Side-chain swaps in a minibinder against HisH

A lone tryptophan, set on a strand, is the most distinctive residue of this binding site. The site belongs to HisH, a subunit of imidazole glycerol phosphate synthase from Clostridia, and the binder is a 66-residue miniprotein. All structures and binding effects here are computed predictions, not laboratory measurements.

Target sequence: MIFIVDYGMGNLGSVAKALDYLGFSNRITQDPEQVASAERLILPGVGAMEYAVRQLERLGLDQAIRSYLSTGRPFLGICLGMQLMFESSEEGNARGLGLLPGVVRRFPAQPGLKVPHMGWNRLENSRLPILPEGGSFYFVHSYYADPADPALVAARSTHGIPFAAAVQTGPILLTQFHPEKSGDAGLELLSRWAGQTDGGCPWDSETTGGAAR

Starting binder: QEYYNLSDEEDALFYEAFIEFDEKAEEINPSEELEELEVFEDEDGNLRVRLYLTTNGKEYEVEAVR

Structure prediction before any mutation:
Amino acid sequence: MIFIVDYGMGNLGSVAKALDYLGFSNRITQDPEQVASAERLILPGVGAMEYAVRQLERLGLDQAIRSYLSTGRPFLGICLGMQLMFESSEEGNARGLGLLPGVVRRFPAQPGLKVPHMGWNRLENSRLPILPEGGSFYFVHSYYADPADPALVAARSTHGIPFAAAVQTGPILLTQFHPEKSGDAGLELLSRWAGQTDGGCPWDSETTGGAAR
Amino acid sequence: QEYYNLSDEEDALFYEAFIEFDEKAEEINPSEELEELEVFEDEDGNLRVRLYLTTNGKEYEVEAVR
């Protein structure tokens, strides 16, 4: 059973529909006990970090996510769900969950650069098979994560500047793009992430430097 | 040459409009191209953000207001 965290922000329906199509049992939940005891957990979201953190805290989901992560079970953060993992955001000078070192920044204001970044873009410098080099995924965001530890970055994309399109550390996979909106490539990513059935992670290959266990 | 520099409030309205459209989509894996983004005050002084989107060759217009 895959649980999808509902804190009132995000396109939960598209994530659930993608998992249903792939044949994975899933449930949208606001229940901290279900989150903490999940076999796999997805933290989706779009919108402002400050409001999201307040909703998570109001529902006790911030602590439930921390409890879940302590189990070492697979976690997927999508868009705002990726950004929430970091320490802070330039958006409203918000505090994040602070689980990973880094800050969330706005794309620069420059002529010819559309912000929000919306549309298809390619992955670069991927270190994981689940993140195909040159693979095209759907992005919609005005802010991007800037990890303090470059080893966290699993793939980059470029929109005016290079940015972390994905982060991976141990059982945690974070994507700035929306796999649930990325066609066959996104469905393949979700299938590989959800289909891992034992202590090994398909994305946790030797390319993570062997230090990840 | 197109350039968007949304304030935090305008960006929040962008996401509200985007989510409303995306929740109504019945296709698995809908993806949208943004053709145009408008930010304006209406006649009552409310801030509006309007998106002109295309997907699968079809055009859509969605908006949010504060």

Each round makes one or more swaps in the best design so far. Residues belong to the binder unless marked as the target's.

What does the loop swap N5Y do? It is predicted to strengthen binding greatly, and it is kept. Asparagine offers only a hydrogen bond to target R106. Tyrosine retains that bond, adds another to the backbone of target F107, and lies against target R106, P108, A109 and V115. Its ring probably covers surface that the short amide cannot reach.

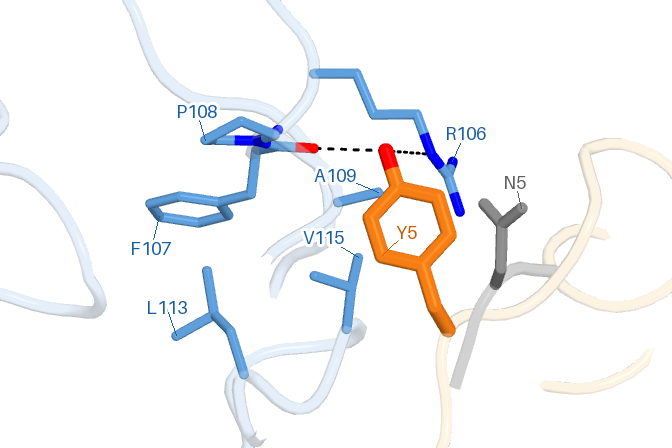
N5Y among target R106, F107, P108, A109 and V115, with the old side chain gray, the new one orange and target residues blue. Each close-up shows one of several predicted models, with close polar atoms joined by dashes; the text goes by what most predictions agree on, which may be fewer bonds.

How do E2A, Y4P and S31Y fare together? Predicted binding weakens sharply, so they are dropped. P4 keeps the backbone bond to target V115 but loses tyrosine's packing along target K114, V115 and P116. Y31 trades target Y138 for G183, while E2 has little contact to lose. Position 4 is a plausible cause, though it is not tested alone.

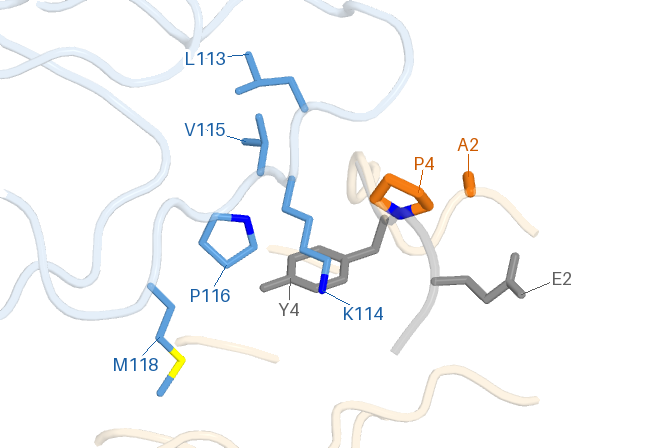
Y4P and E2A beside target K114, V115 and P116.

What about Q1F with E26D? The pair is predicted to weaken binding and is set aside. Either residue at position 1 only grazes target K114, and D26 gains a salt bridge to target K17. These contacts do not explain the loss.

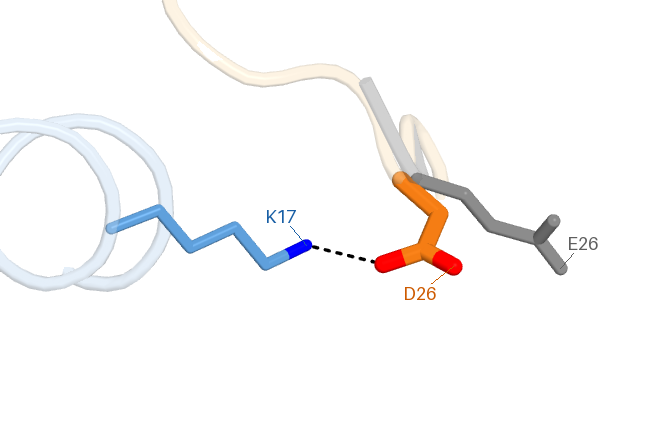
E26D beside target K17.

What follows from D22Q, N29I and E32Y? A large weakening is predicted, and none is kept. The variant cannot be placed reliably, so only the old contacts offer clues. D22 and E32 form salt bridges with target K181, and N29 hydrogen-bonds to the target backbone from K181 to G183. Removing the charges and the amide together probably loosens the hold on that loop.

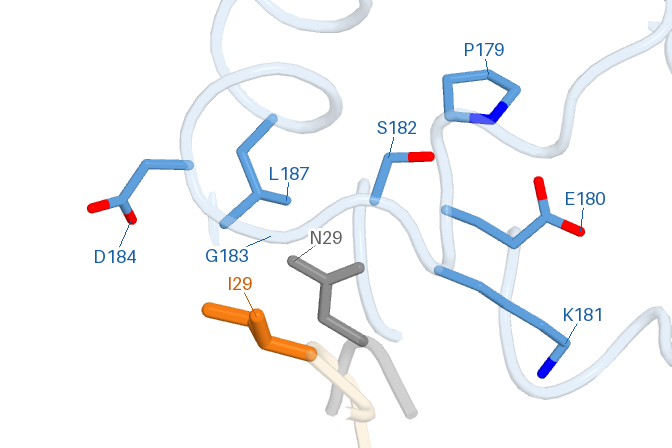
N29I at the target loop containing K181, S182 and G183.

Do Y5A and L6I change the picture? They are predicted to weaken binding severely and are discarded. A5 touches only target A109, giving up tyrosine's hydrogen bonds and broad packing. I6 still meets target R106 and P116 but loses the backbone bond to target V115. This fits the value of Y5, although I6 may share the blame.

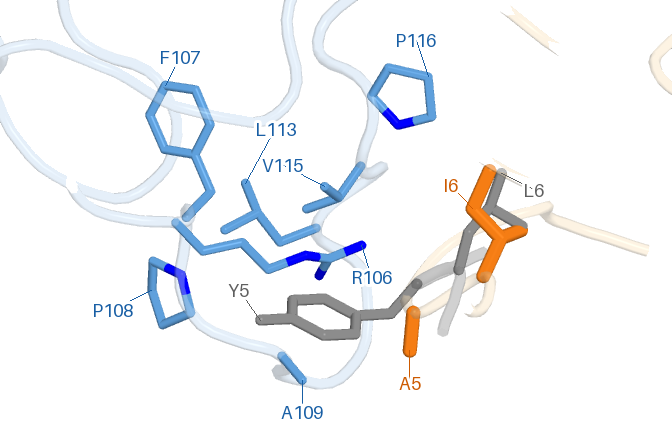
Y5A and L6I near target R106, A109, V115 and P116.

What comes of E2L with E23R? Binding is predicted to weaken, so neither stays. L2 gains a backbone hydrogen bond to target K114, while R23, in the first helix, loses glutamate's faint contact with target G10. Such small changes leave the reason unclear.

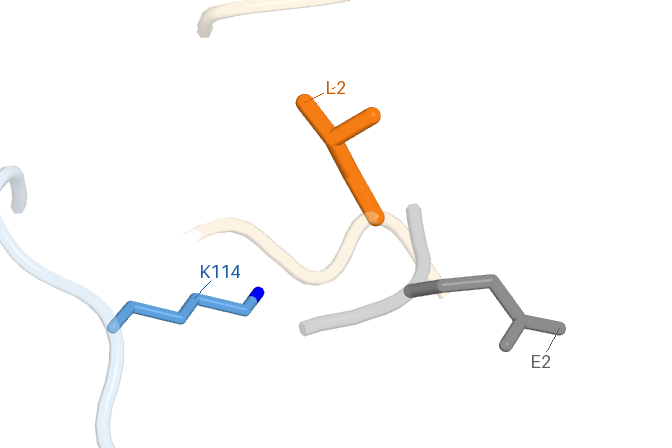
E2L beside target K114.

How does the design respond to S7W and A25Q? It is predicted to bind far more weakly, and both are dropped. Beforehand, S7 brushes target R106 and the backbone of A25 bonds to target K17. Afterwards, no dependable arrangement emerges. Added bulk in these loops may interfere, but there are no new contacts to confirm it.

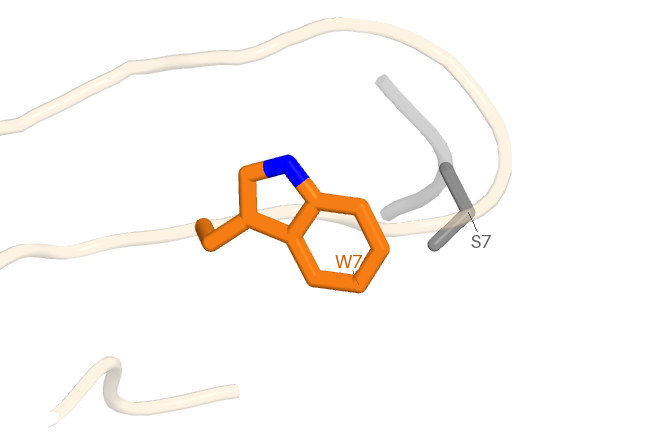
S7W, with the variant laid onto the earlier design's pose.

What is the effect of Y15F with A25V? The pair is predicted to strengthen binding, and both carry forward. In the first helix, F15 gives up tyrosine's hydrogen bonding to target S142 but still rests against target V46, P116, V140 and H141. V25 keeps the backbone bond to target K17. The largely nonpolar patch may suit a plain ring, though this round cannot separate the swaps.

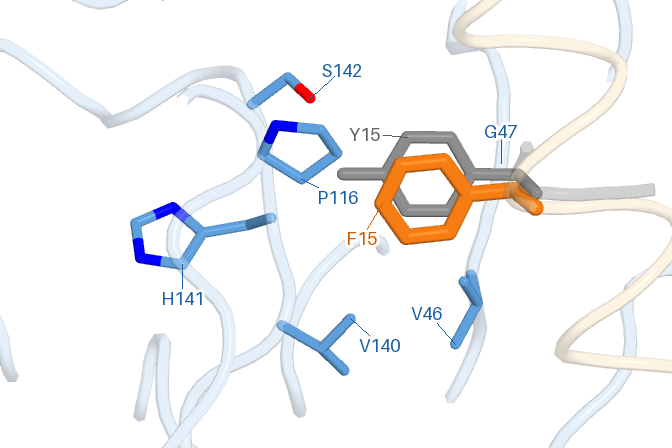
Y15F among target V46, P116, V140, H141 and S142.

Where do E2D, I19L and I28L lead? They weaken predicted binding and are left behind. D2 loses the backbone bond to target K114, L19 meets target V46 as isoleucine does, and L28 extends its contact from target Y21 to K17 and A18. Elsewhere, N29 parts from target L187. With gains and losses mixed, no single cause stands out.

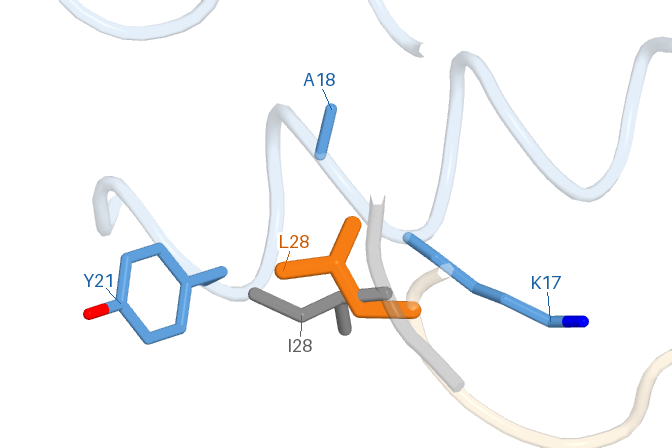
I28L beside target K17, A18 and Y21.

What happens with Y3Q and L53F? Weaker binding is predicted, so the best design so far stands. Y3 rests on target G112, which Q3 only skims. On the second strand, F53 presses against target M118 more fully than leucine does. However, Y4 loses its bond to the backbone of target P116, and N29 its packing on target K181 and L187, which may outweigh that gain.

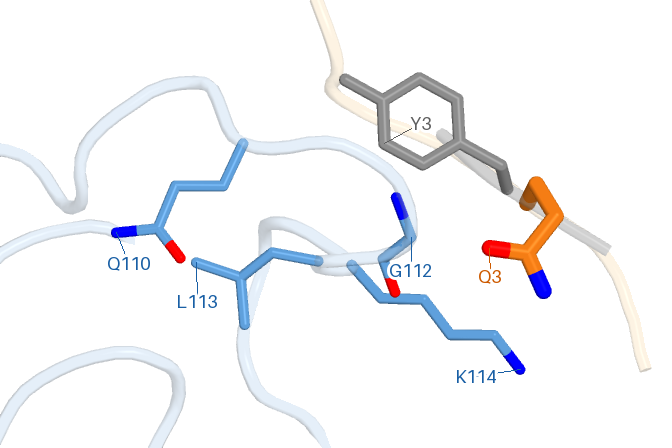
Y3Q near target Q110, G112, L113 and K114.

What does F15Y do alone, with V25 in place? It is predicted to weaken binding, so F15 stays. Hydrogen bonding to target S142 returns, but packing on target V46, P116 and H141 goes. This isolates a preference for phenylalanine, perhaps because the hydroxyl's bonding does not repay the cost of taking it out of water.

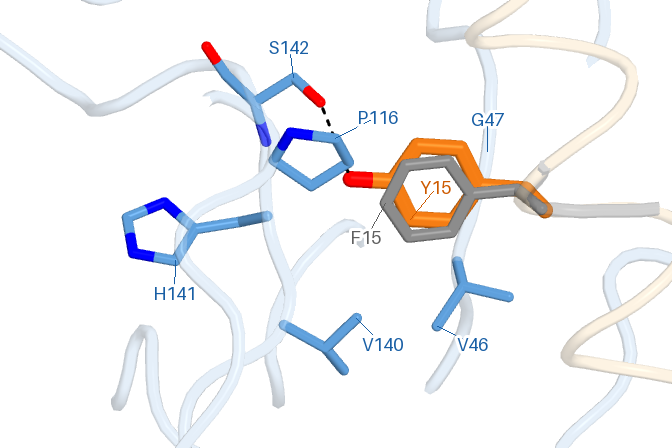
F15Y among target V46, G47, P116, V140 and S142.

How does L53Y fare by itself? Predicted binding weakens greatly, and leucine remains. Tyrosine replaces a light touch on target M118 with a hydrogen bond to target Y138, while S31 loses its packing there. As in the round with L53F, Y4 and N29 also lose contacts, suggesting that a large ring here unsettles the wider interface.

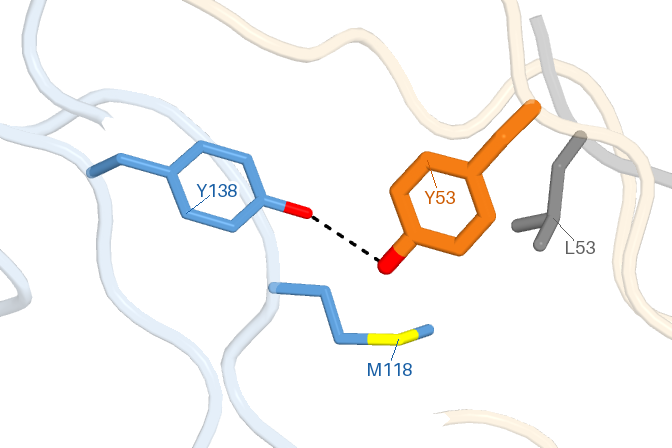
L53Y beside target M118 and Y138.

What results from E2Q, Y3Q and E32P? Together they are predicted to strengthen binding, and all are kept. P32 gives up the salt bridge to target K181 but keeps its backbone bond to target Y138 and now lies against that residue. Q2 preserves the backbone bond to target K114, and Q3 makes only glancing contacts. Proline may steady its loop, but no swap can take sole credit.

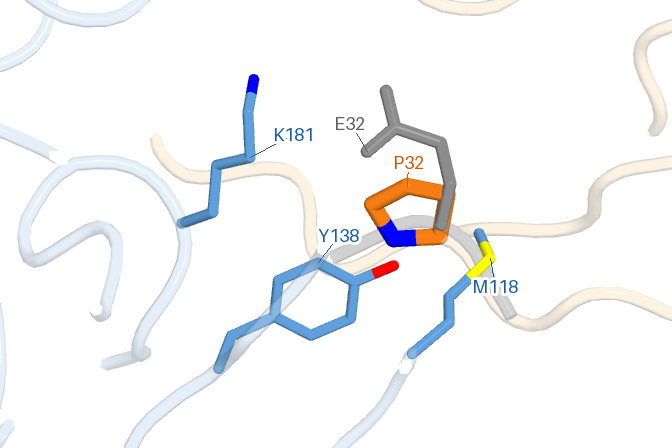
E32P near target M118, Y138 and K181.

What do Q3R, Y4T and D22G bring? They are predicted to weaken binding substantially and are rejected. The binder shifts, and T4 meets target V140 in place of the stretch from K114 to P116. G22 loses aspartate's links to target S14 and K181, and R3 finds no lasting partner. Glycine may also loosen the helix.

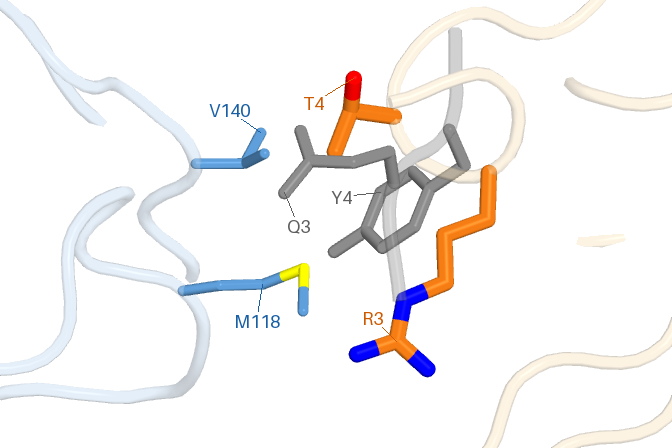
Y4T and Q3R with target M118 and V140, the old binder laid onto the new pose.

What is the consequence of F18S? This swap is predicted to weaken binding drastically, so F18 stays. Its ring sits against target M118, V140 and K181, whereas serine scarcely reaches target K181 and G183, and the binder settles in a different position. F18 therefore appears to be a hydrophobic anchor.

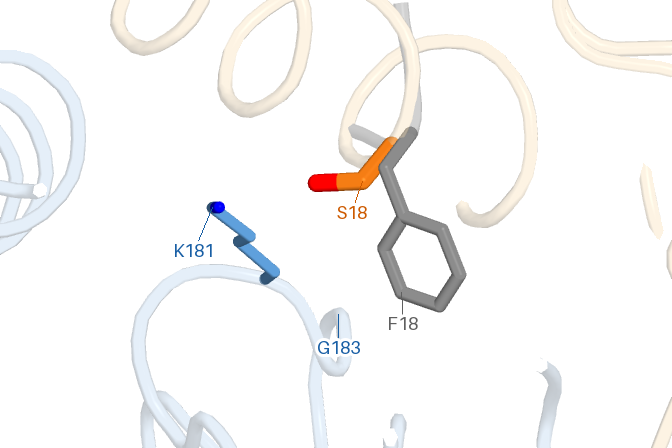
F18S with target K181 and G183, the old binder laid onto the new pose.

How do D8G, F14W and I19L turn out? The expected result is weaker binding, and they are not kept. W14 and L19 contact the same target residues as their predecessors, but G8 loses the salt bridge to target R106 and the hydrogen bond to target Y143. F18 also slips off target M118. Lost polar contacts or crowding by tryptophan could be responsible.

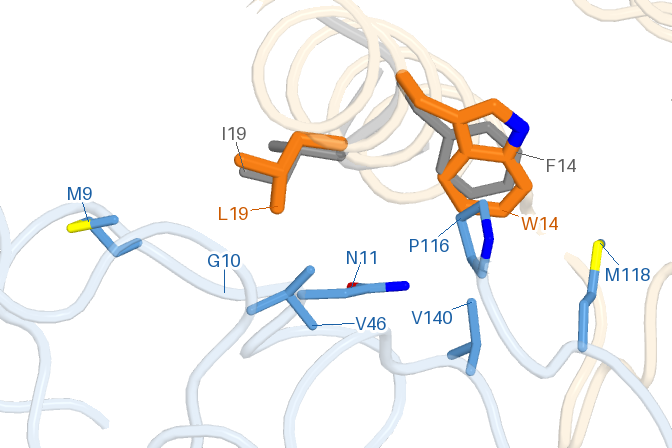
F14W and I19L near target G10, V46, P116, M118 and V140.

What if F18S comes with N29W? Predicted binding is far weaker, and both are dropped. No trustworthy placement is found. The F18 ring is gone, as is the amide at the target's K181 to G183 loop. Since F18S alone is so costly, tryptophan's share is unknown.

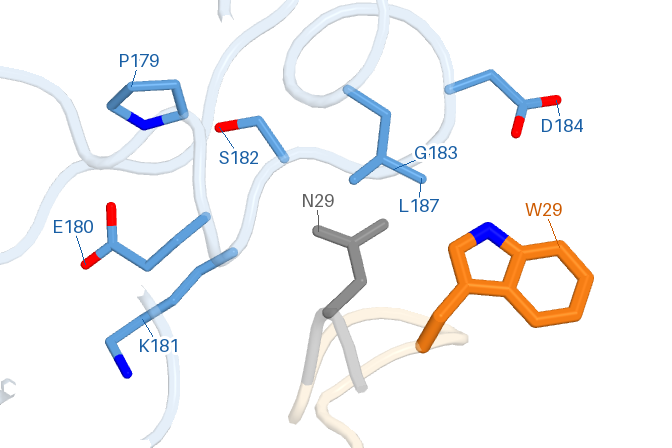
N29W near target K181, S182, G183 and L187, with the variant laid onto the earlier design's pose.

The best design overall carries E2Q, Y3Q, N5Y, Y15F, A25V and E32P, and is predicted to bind far more strongly than the start.

Final binder: QQQYYLSDEEDALFFEAFIEFDEKVEEINPSPELEELEVFEDEDGNLRVRLYLTTNGKEYEVEAVR

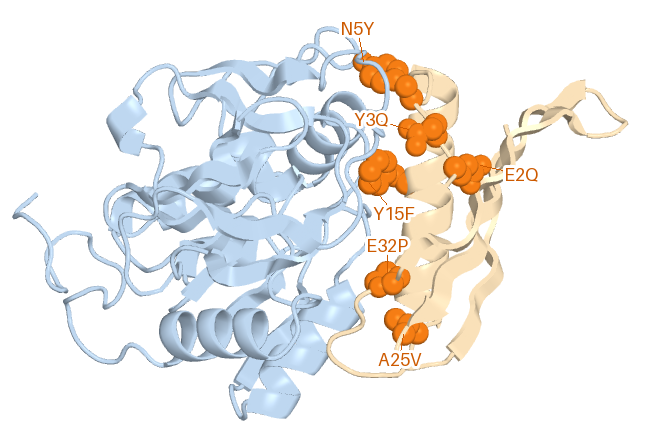
The final complex, with the target pale blue, the binder pale orange and side chains that differ from the start as orange spheres.

The predictions favor aromatic side chains at particular places on this target. Single swaps support tyrosine at 5, spanning target R106 to A109, and phenylalanine at 15 and 18, covering the nonpolar surface around target P116, M118 and V140. Combined swaps suggest, less firmly, tyrosine at 4 along target K114 to P116, aspartates at 8 and 22 facing target R106 and K181, asparagine at 29 for the target's loop backbone, and proline at 32 against target Y138. The predictions disfavor shrinking the aromatic anchors, adding a hydroxyl at 15, placing a large ring at 53, or stripping away the polar partners of target K181 all at once.